# Antibody substitutions against a Rieske domain

The target is a Rieske domain-containing protein from Alphaproteobacteria.

Target sequence: MAGEWHLVAETDDIEEEDVIGVNVEGTAIAVYNVSGEFYATENICTHAFAFLSEGIVIDDIIECPVHQGRFHIPSGKPKGAPVSVALDTYATKVEDGKVYVRIDGGE

Starting antibody Fv, numbered sequentially along each chain: VH: QVQLVQSGAEVKKPGASVKVSCKASGYTFGDYPIHWVRQAPGQGLEWMGFIIPKLGIRKYNEKFKGKATMTSDTSASTAYMELSSLRSDDTAVYYCARDKDSEFVLDYWGQGTTVTVSS VL: DIVMTQSPSTLSASVGDRVTITCKASQSIDNDLAWYQQKPGKAPKLLISDTSTLESGVPSRFSGSGSGTEFTLTISSLQPDDFATYFCQQEYDQLLTFGQGTKLEIK

Predicted structure:
């Protein structure tokens, strides 16, 4: 069941190959700009209490700042040790230069 | 001395709600995640989720989304968990526990709060 | 989720015995395993973290070993105070999971 859309940023708030962290109703979410496409995952690394928004975006990969775990941003899939559990991902849309995120189970 | 002191036992009817408190002392509250773990009578331990009190960030075990709501009051050094729409199978001891320096290991536990749901 | 399976479910032993409790993970968790002791009516107490690191105040008769998917808790010479239920817990992933418990009964 789809939740409601939450405004989290303007497109200019997030540079290409960059990420910001937002708190949407207590859910920590990372929002990425990958070549003009906007994606969202959970912001806490599955392997450590570390914010992915403090890590490094390289192409479509996010590298966790603590143990350098890497994830494929569009799918949340882990890209090798030390991470083996995928990130939750969230739907995004862009309307009128504004980035929106939808959290599952938002009802 | 690190200490987590929980509120007292509760007896509730089905459909009611309950809010359990967990007051922390002996360390800087808010910097450590607080986890909630339940134990049904005669059963094992089941992780419910955590809260990072300073940031208001929460993560729930999917099983408890919509059932449990975790909050905190940093000025009172207290974490809370509210259980809604109680059913008889929510009868359990509910523990709060501190994460050991963000390592997914629970080094200090509250004494537990028994919630009994009976018609 | 990472499933943790303990064996045996119940273990009867005498004072002075050497006892071993096994914990198996559904995937490799490296050395990220904790052991807890729980006495009736009490909260669990952390005994061991990182597979083999004894917490302060834990008697040296307790030891942990293993790696990857299979881990053991050993009590070298069982004492009356060791009468409890023991749980393993993986430290690898933010979605914490516990073994189902092993009840140690003293004859």
């Amino acid at each position: 069941m789809a939740g409601e859309w939450h405004l989290v940023a303007e497109t200019d708030d997030i540079e290409e190959e960059d990420v910001i962290g937002v708190n949407v109703e207590g859910t920590a979410i990372a929002v990425y700009n990958v070549s003009g496409e906007f994606y969202a995952t959970e912001n806490i690394c599955t392997h450590a209490f570390a914010f992915l928004s403090e890590g490094i975006v390289i192409d479509d990969i996010i590298e966790c700042p603590v143990h350098q775990g890497r994830f494929h941003i569009p799918s949340g899939k882990p890209k090798g040790a030390p991470v083996s559990v995928a990130l939750d991902t969230y739907a995004t849309k862009v309307e009128d230069g504004k980035v929106y995120v939808r959290i599952d189970g938002g009802e | 001395q690190v200490q987590l002191v929980q509120s007292g036992a509760e007896v509730k009817k089905p459909g009611a709600s309950v809010k359990v408190s967990c007051k922390a002392s002996g360390y800087t509250f808010g910097d450590y995640p607080i986890h909630w773990v339940r134990q049904a009578p005669g059963q094992g331990l089941e992780w419910m989720g955590f809260i990072i009190p300073k940031l208001g960030i929460r993560k729930y075990n999917e099983k408890f989304k919509g059932k449990a709501t975790m909050t905190s009051d940093t000025s009172a050094s207290t974490a809370y968990m509210e259980l809604s729409s109680l059913r008889s199978d929510d009868t359990a001891v509910y523990y709060c526990a501190r994460d050991k320096d963000s390592e997914f290991v629970l080094d200090y536990w509250g004494q537990g709060t028994t919630v009994t749901v009976s018609s | 989720d990472i499933v943790m399976t303990q064996s045996p479910s119940t273990l009867s032993a005498s004072v002075g015995d050497r006892v071993t409790i096994t914990c198996k993970a559904s995937q490799s968790i490296d050395n990220d395993l904790a052991w807890y002791q729980q006495k009736p009516g009490k909260a669990p107490k952390l005994l061991i973290s990182d597979t083999s690191t004894l917490e302060s105040g834990v008697p040296s008769r307790f030891s942990g070993s293993g790696s990857g998917t299979e881990f053991t808790l050993t009590i070298s010479s069982l004492q009356p105070d060791d009468f409890a239920t023991y749980f393993c817990q993986q430290e690898y992933d933010q979605l914490l999971t516990f073994g189902q418990g092993t009840k140690l009964e003293i004859k």

Every structure and effect on binding described here comes from computation, not experiment.

## The heavy-chain loops

With heavy-chain F104V, the antibody's predicted hold on the target loosens relative to the start. The substitution trades an aromatic ring in CDR-H3 for a small branched side chain. Neither version can be placed reliably on the target, so no particular contact explains the loss.

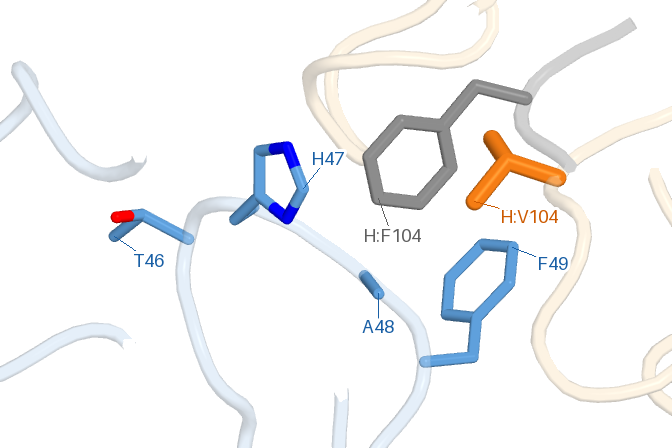
Heavy-chain F104V, with the old side chain in gray, the new one in orange, and target Thr46, His47, Ala48 and Phe49 in blue. Only one of the repeated predictions is pictured each time, with dashes for its possible hydrogen bonds; only those that persist from model to model count as bonds in the text.

Versus the start, still the best design so far, heavy-chain R58S is predicted to bind worse. Serine removes both reach and positive charge from this CDR-H2 position. The binding geometry remains uncertain, so we cannot tell which property matters.

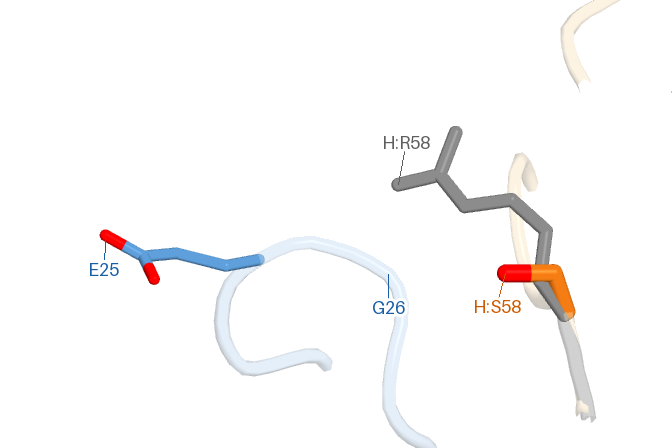
Heavy-chain R58S with target Glu25 and Gly26.

The bottom line on heavy-chain F50L is poorer predicted binding. Leucine keeps this CDR-H2 position hydrophobic but lacks the flat ring. Hydrophobicity alone may therefore be insufficient, though there is no dependable complex to check this against.

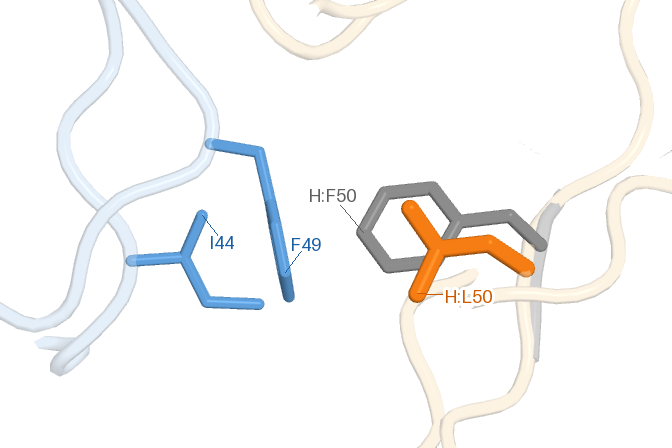
Heavy-chain F50L with target Ile44 and Phe49.

With heavy-chain P33R, the modelled grip weakens. A compact residue that restricts the CDR-H1 backbone gives way to a long, flexible, charged one. Again no trustworthy contacts explain the result, and the start remains the best design so far.

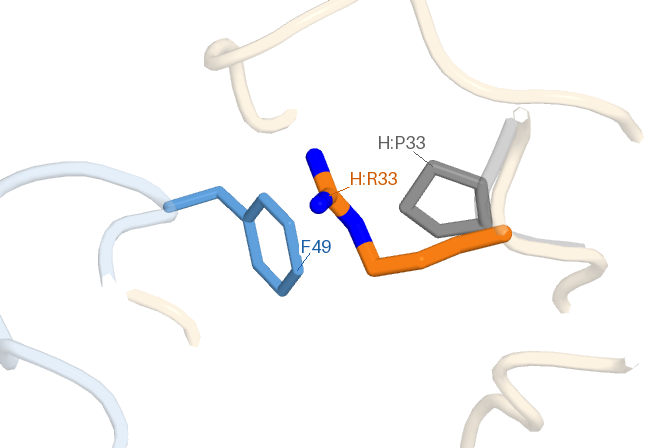
Heavy-chain P33R with target Phe49.

## CDR-L3

Versus the best design so far, light-chain Y92Q is predicted to bind better, and it is carried forward. The antibody, whose placement is uncertain with tyrosine, now settles into a defined position. Light-chain Gln92 hydrogen-bonds to target Ser84 and to the backbone of target Pro82. A flexible amide can both donate and accept hydrogen bonds, which plausibly suits this target loop better than a bulky ring does.

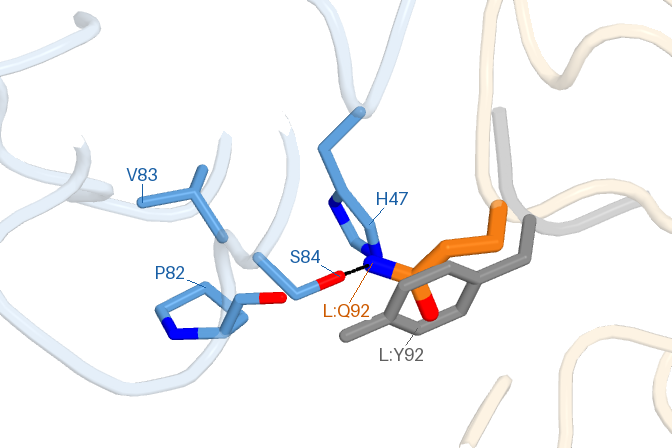
Light-chain Y92Q with target His47, Pro82, Val83 and Ser84.

## CDR-H3 and CDR-H2

For heavy-chain E103S, the computed result is poorer binding. Glu103 in CDR-H3 only grazes target His67, yet with serine the complex is no longer well defined. So slight a contact does not explain the loss, although glutamate's charge or length may help indirectly. Glutamate stays.

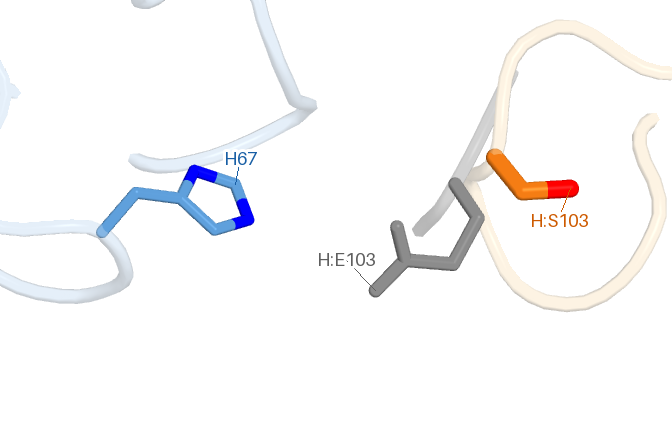
Heavy-chain E103S with target His67.

With heavy-chain F104W, the predicted hold tightens, making this the best design so far. The phenylalanine rests against target His47, Ala48 and Phe49. Tryptophan keeps those contacts, reaches target Ile44, and adds hydrogen bonds to the backbone of target Thr46 and His47.

Its indole offers a broader surface and an NH donor that phenylalanine lacks. Together with the valine result, this suggests that the target loop, which presents both nonpolar side chains and polar backbone, favors a large aromatic partner.

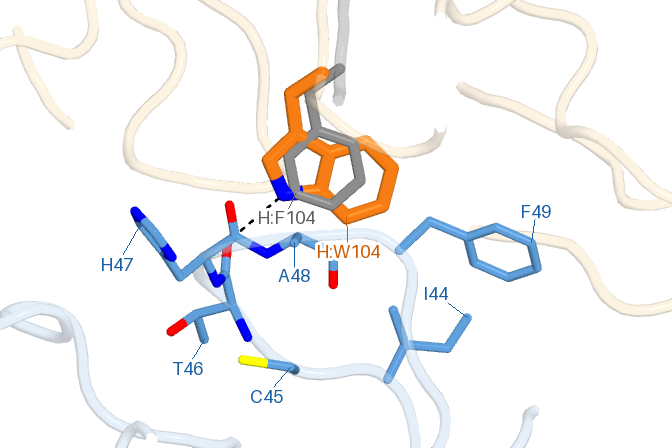
Heavy-chain F104W with the target stretch from Ile44 to Phe49.

Against the best design so far, heavy-chain F50P is predicted to bind far worse. Heavy-chain Phe50 lies against target Ile44, whereas the proline variant has no reliable placement. Proline removes the aromatic surface and the backbone NH, so it may disturb both this hydrophobic contact and the local fold.

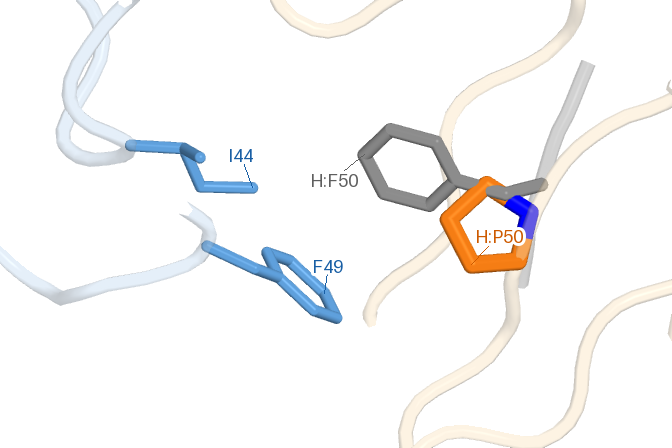
Heavy-chain F50P with target Ile44 and Phe49.

The upshot of heavy-chain S102Y is poorer predicted binding, so serine is kept. Heavy-chain Ser102 sits against target Phe49, and their backbones share a hydrogen bond. Tyrosine still touches that residue but loses the bond.

The effects spread. Heavy-chain Pro33 loses contact with target Phe49, while heavy-chain Trp104 loses its packing against target His47 and its bond to the backbone of target Thr46. In this setting, the larger side chain appears to shift the loop out of register.

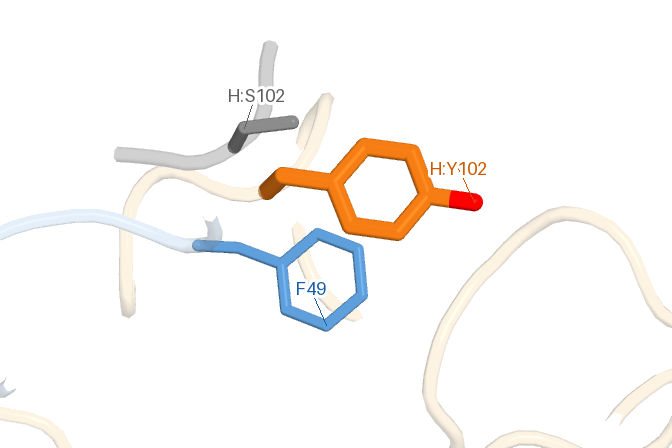
Heavy-chain S102Y with target Phe49.

With heavy-chain W104L, the modelled hold loosens sharply. Tryptophan's packing and hydrogen bonds between target Ile44 and Phe49 give way to an uncertain complex. Leucine is hydrophobic, but it is smaller and its side chain cannot hydrogen-bond. As with valine, an aliphatic group seems a poor replacement for a ring here.

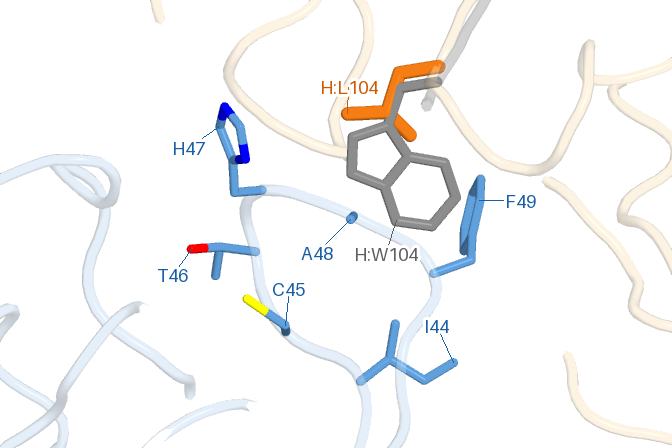
Heavy-chain W104L with the target stretch from Ile44 to Phe49.

Versus the best design so far, heavy-chain F50E is expected to bind far worse. A carboxylate replaces the ring that meets target Ile44, and the antibody's position becomes unclear. Burying a charge beside a hydrocarbon side chain is generally costly. Since leucine and proline also fare worse, the shared cause is probably the missing ring, and phenylalanine stays.

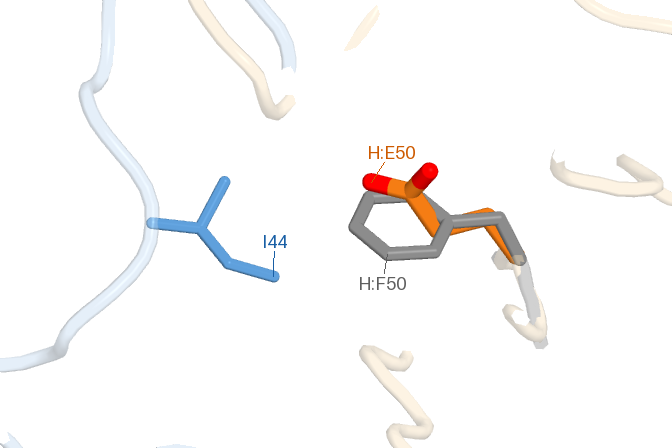
Heavy-chain F50E, laid onto the earlier design's pose, with target Ile44.

The bottom line on heavy-chain D101G is that predicted binding is essentially unaffected. Asp101 in CDR-H3 has no consistent contact with the target, and glycine only brushes target Phe49. Little is lost or gained at the interface, and the substitution is not kept.

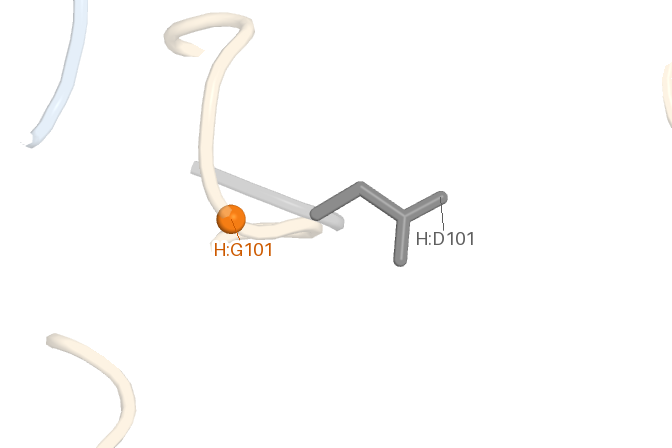
Heavy-chain D101G, with no target residue close enough to be drawn.

With heavy-chain D99Q, the computed hold tightens, and the substitution joins the best design so far. Asp99 in CDR-H3 makes no lasting target contact, and glutamine merely skims target Phe49, so direct contacts do not account for the gain. Removing a negative charge near a hydrophobic ring may help, or glutamine may better support the loop's shape.

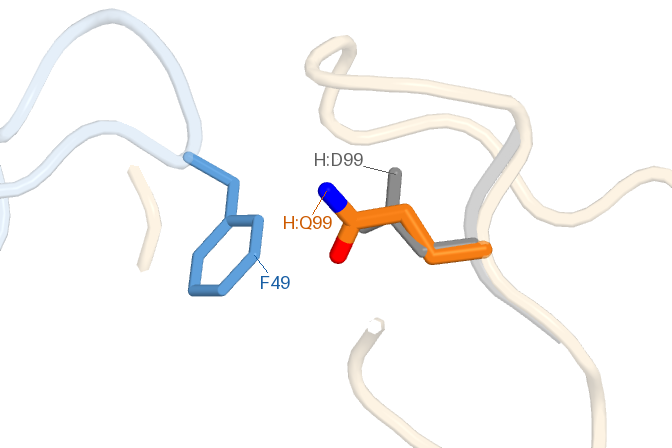
Heavy-chain D99Q with target Phe49.

Versus the best design so far, which now contains heavy-chain Gln99, heavy-chain S102Y is predicted to bind about equally well. This time the backbone hydrogen bond with target Phe49 survives, while packing moves from that residue to target Val66. Comparing the two tyrosine designs suggests that preserving the backbone pairing matters more than side-chain identity. It also shows that a substitution's effect can depend on its neighbors. Serine is retained.

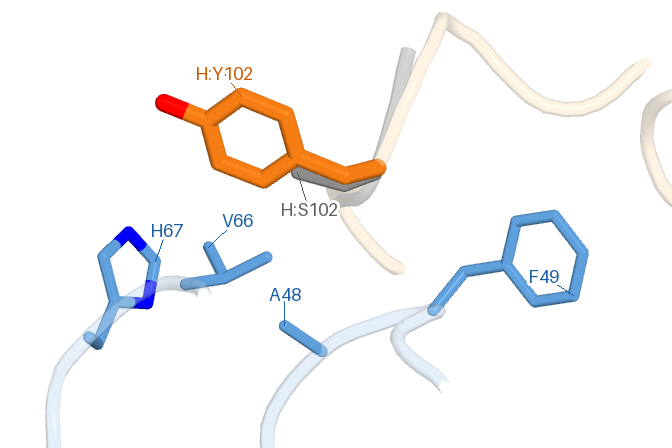
Heavy-chain S102Y with target Ala48, Phe49, Val66 and His67.

## CDR-L1 and CDR-H1

For light-chain Q27I, the result is little change in predicted binding. Glutamine and isoleucine alike make only glancing contact with target Ser84 and Val85. Nearby, light-chain Gln92 exchanges its hydrogen bond to target Ser84 for one to that residue's backbone, and also settles against it. These adjustments appear to balance, and the substitution is not carried forward.

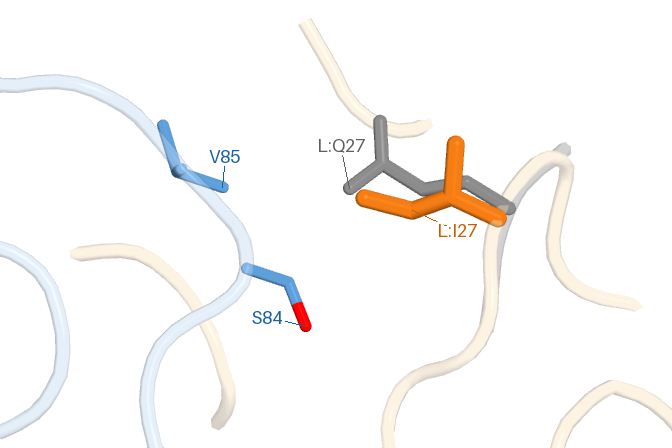
Light-chain Q27I with target Ser84 and Val85.

With heavy-chain Y32R, the modelled hold is about unchanged. Tyr32 in CDR-H1 leans on target Phe49, whereas arginine finds no stable partner on the target. The contact seems dispensable, perhaps because other heavy-chain residues also surround that ring. Tyrosine stays.

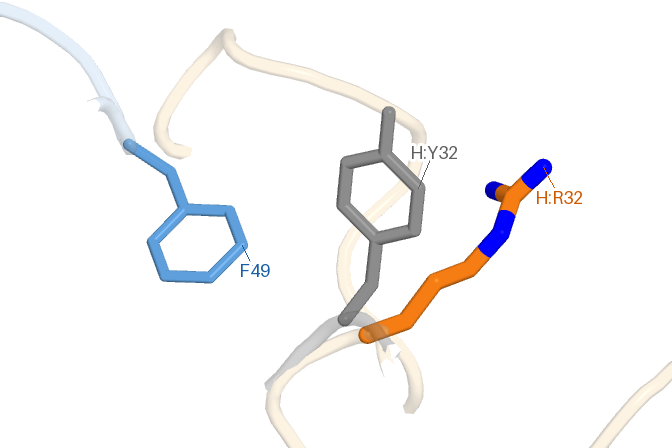
Heavy-chain Y32R with target Phe49.

## The whole interface

The best design overall combines heavy-chain D99Q/F104W with light-chain Y92Q. It is predicted to bind far better than the start, with moderate confidence in the modelled interface.

Its sequence: VH: QVQLVQSGAEVKKPGASVKVSCKASGYTFGDYPIHWVRQAPGQGLEWMGFIIPKLGIRKYNEKFKGKATMTSDTSASTAYMELSSLRSDDTAVYYCARQKDSEWVLDYWGQGTTVTVSS VL: DIVMTQSPSTLSASVGDRVTITCKASQSIDNDLAWYQQKPGKAPKLLISDTSTLESGVPSRFSGSGSGTEFTLTISSLQPDDFATYFCQQEQDQLLTFGQGTKLEIK

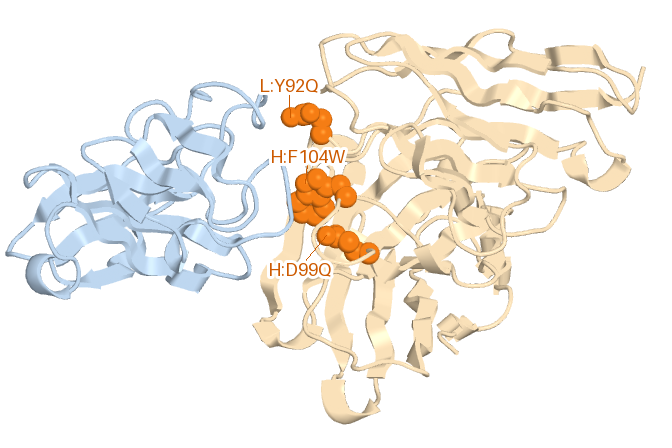
The whole final complex, with the target in pale blue, the antibody in pale orange, and the side chains that differ from the start as orange spheres.

The predictions favor a binder that encloses the target loop from Ile44 to Phe49, covering its side chains and pairing with its backbone. Heavy-chain position 104 does best with tryptophan, which supplies both broad packing and hydrogen bonds. Heavy-chain position 50 does best with phenylalanine against target Ile44. Heavy-chain Tyr32, Pro33, Ile52 and Ser102 gather around target Phe49. Light-chain Gln94 bonds to the target backbone from Ile44 to Thr46, and light-chain Asp32 bonds to target His47, though neither position is varied here.

Around this center, the models favor glutamine over tyrosine at light-chain position 92, facing target Pro82 and Ser84. They also favor neutral glutamine over aspartate at heavy-chain position 99. The backbone of heavy-chain Arg58 pairs with that of target Gly26. Heavy-chain Leu55 and Ile57 cover target Phe51, and heavy-chain Lys59 forms salt bridges with target Glu42 and Asp88, although no substitution tests these three residues.

Light-chain position 27 and heavy-chain positions 32 and 101 tolerate the replacements tried. In the heavy chain, the predictions argue against shortening Arg58 or Glu103 to serine, replacing Pro33 with arginine, or adding bulk at position 102 when it costs the backbone hydrogen bond. Above all, they argue against giving up the aromatic rings at heavy-chain positions 50 and 104.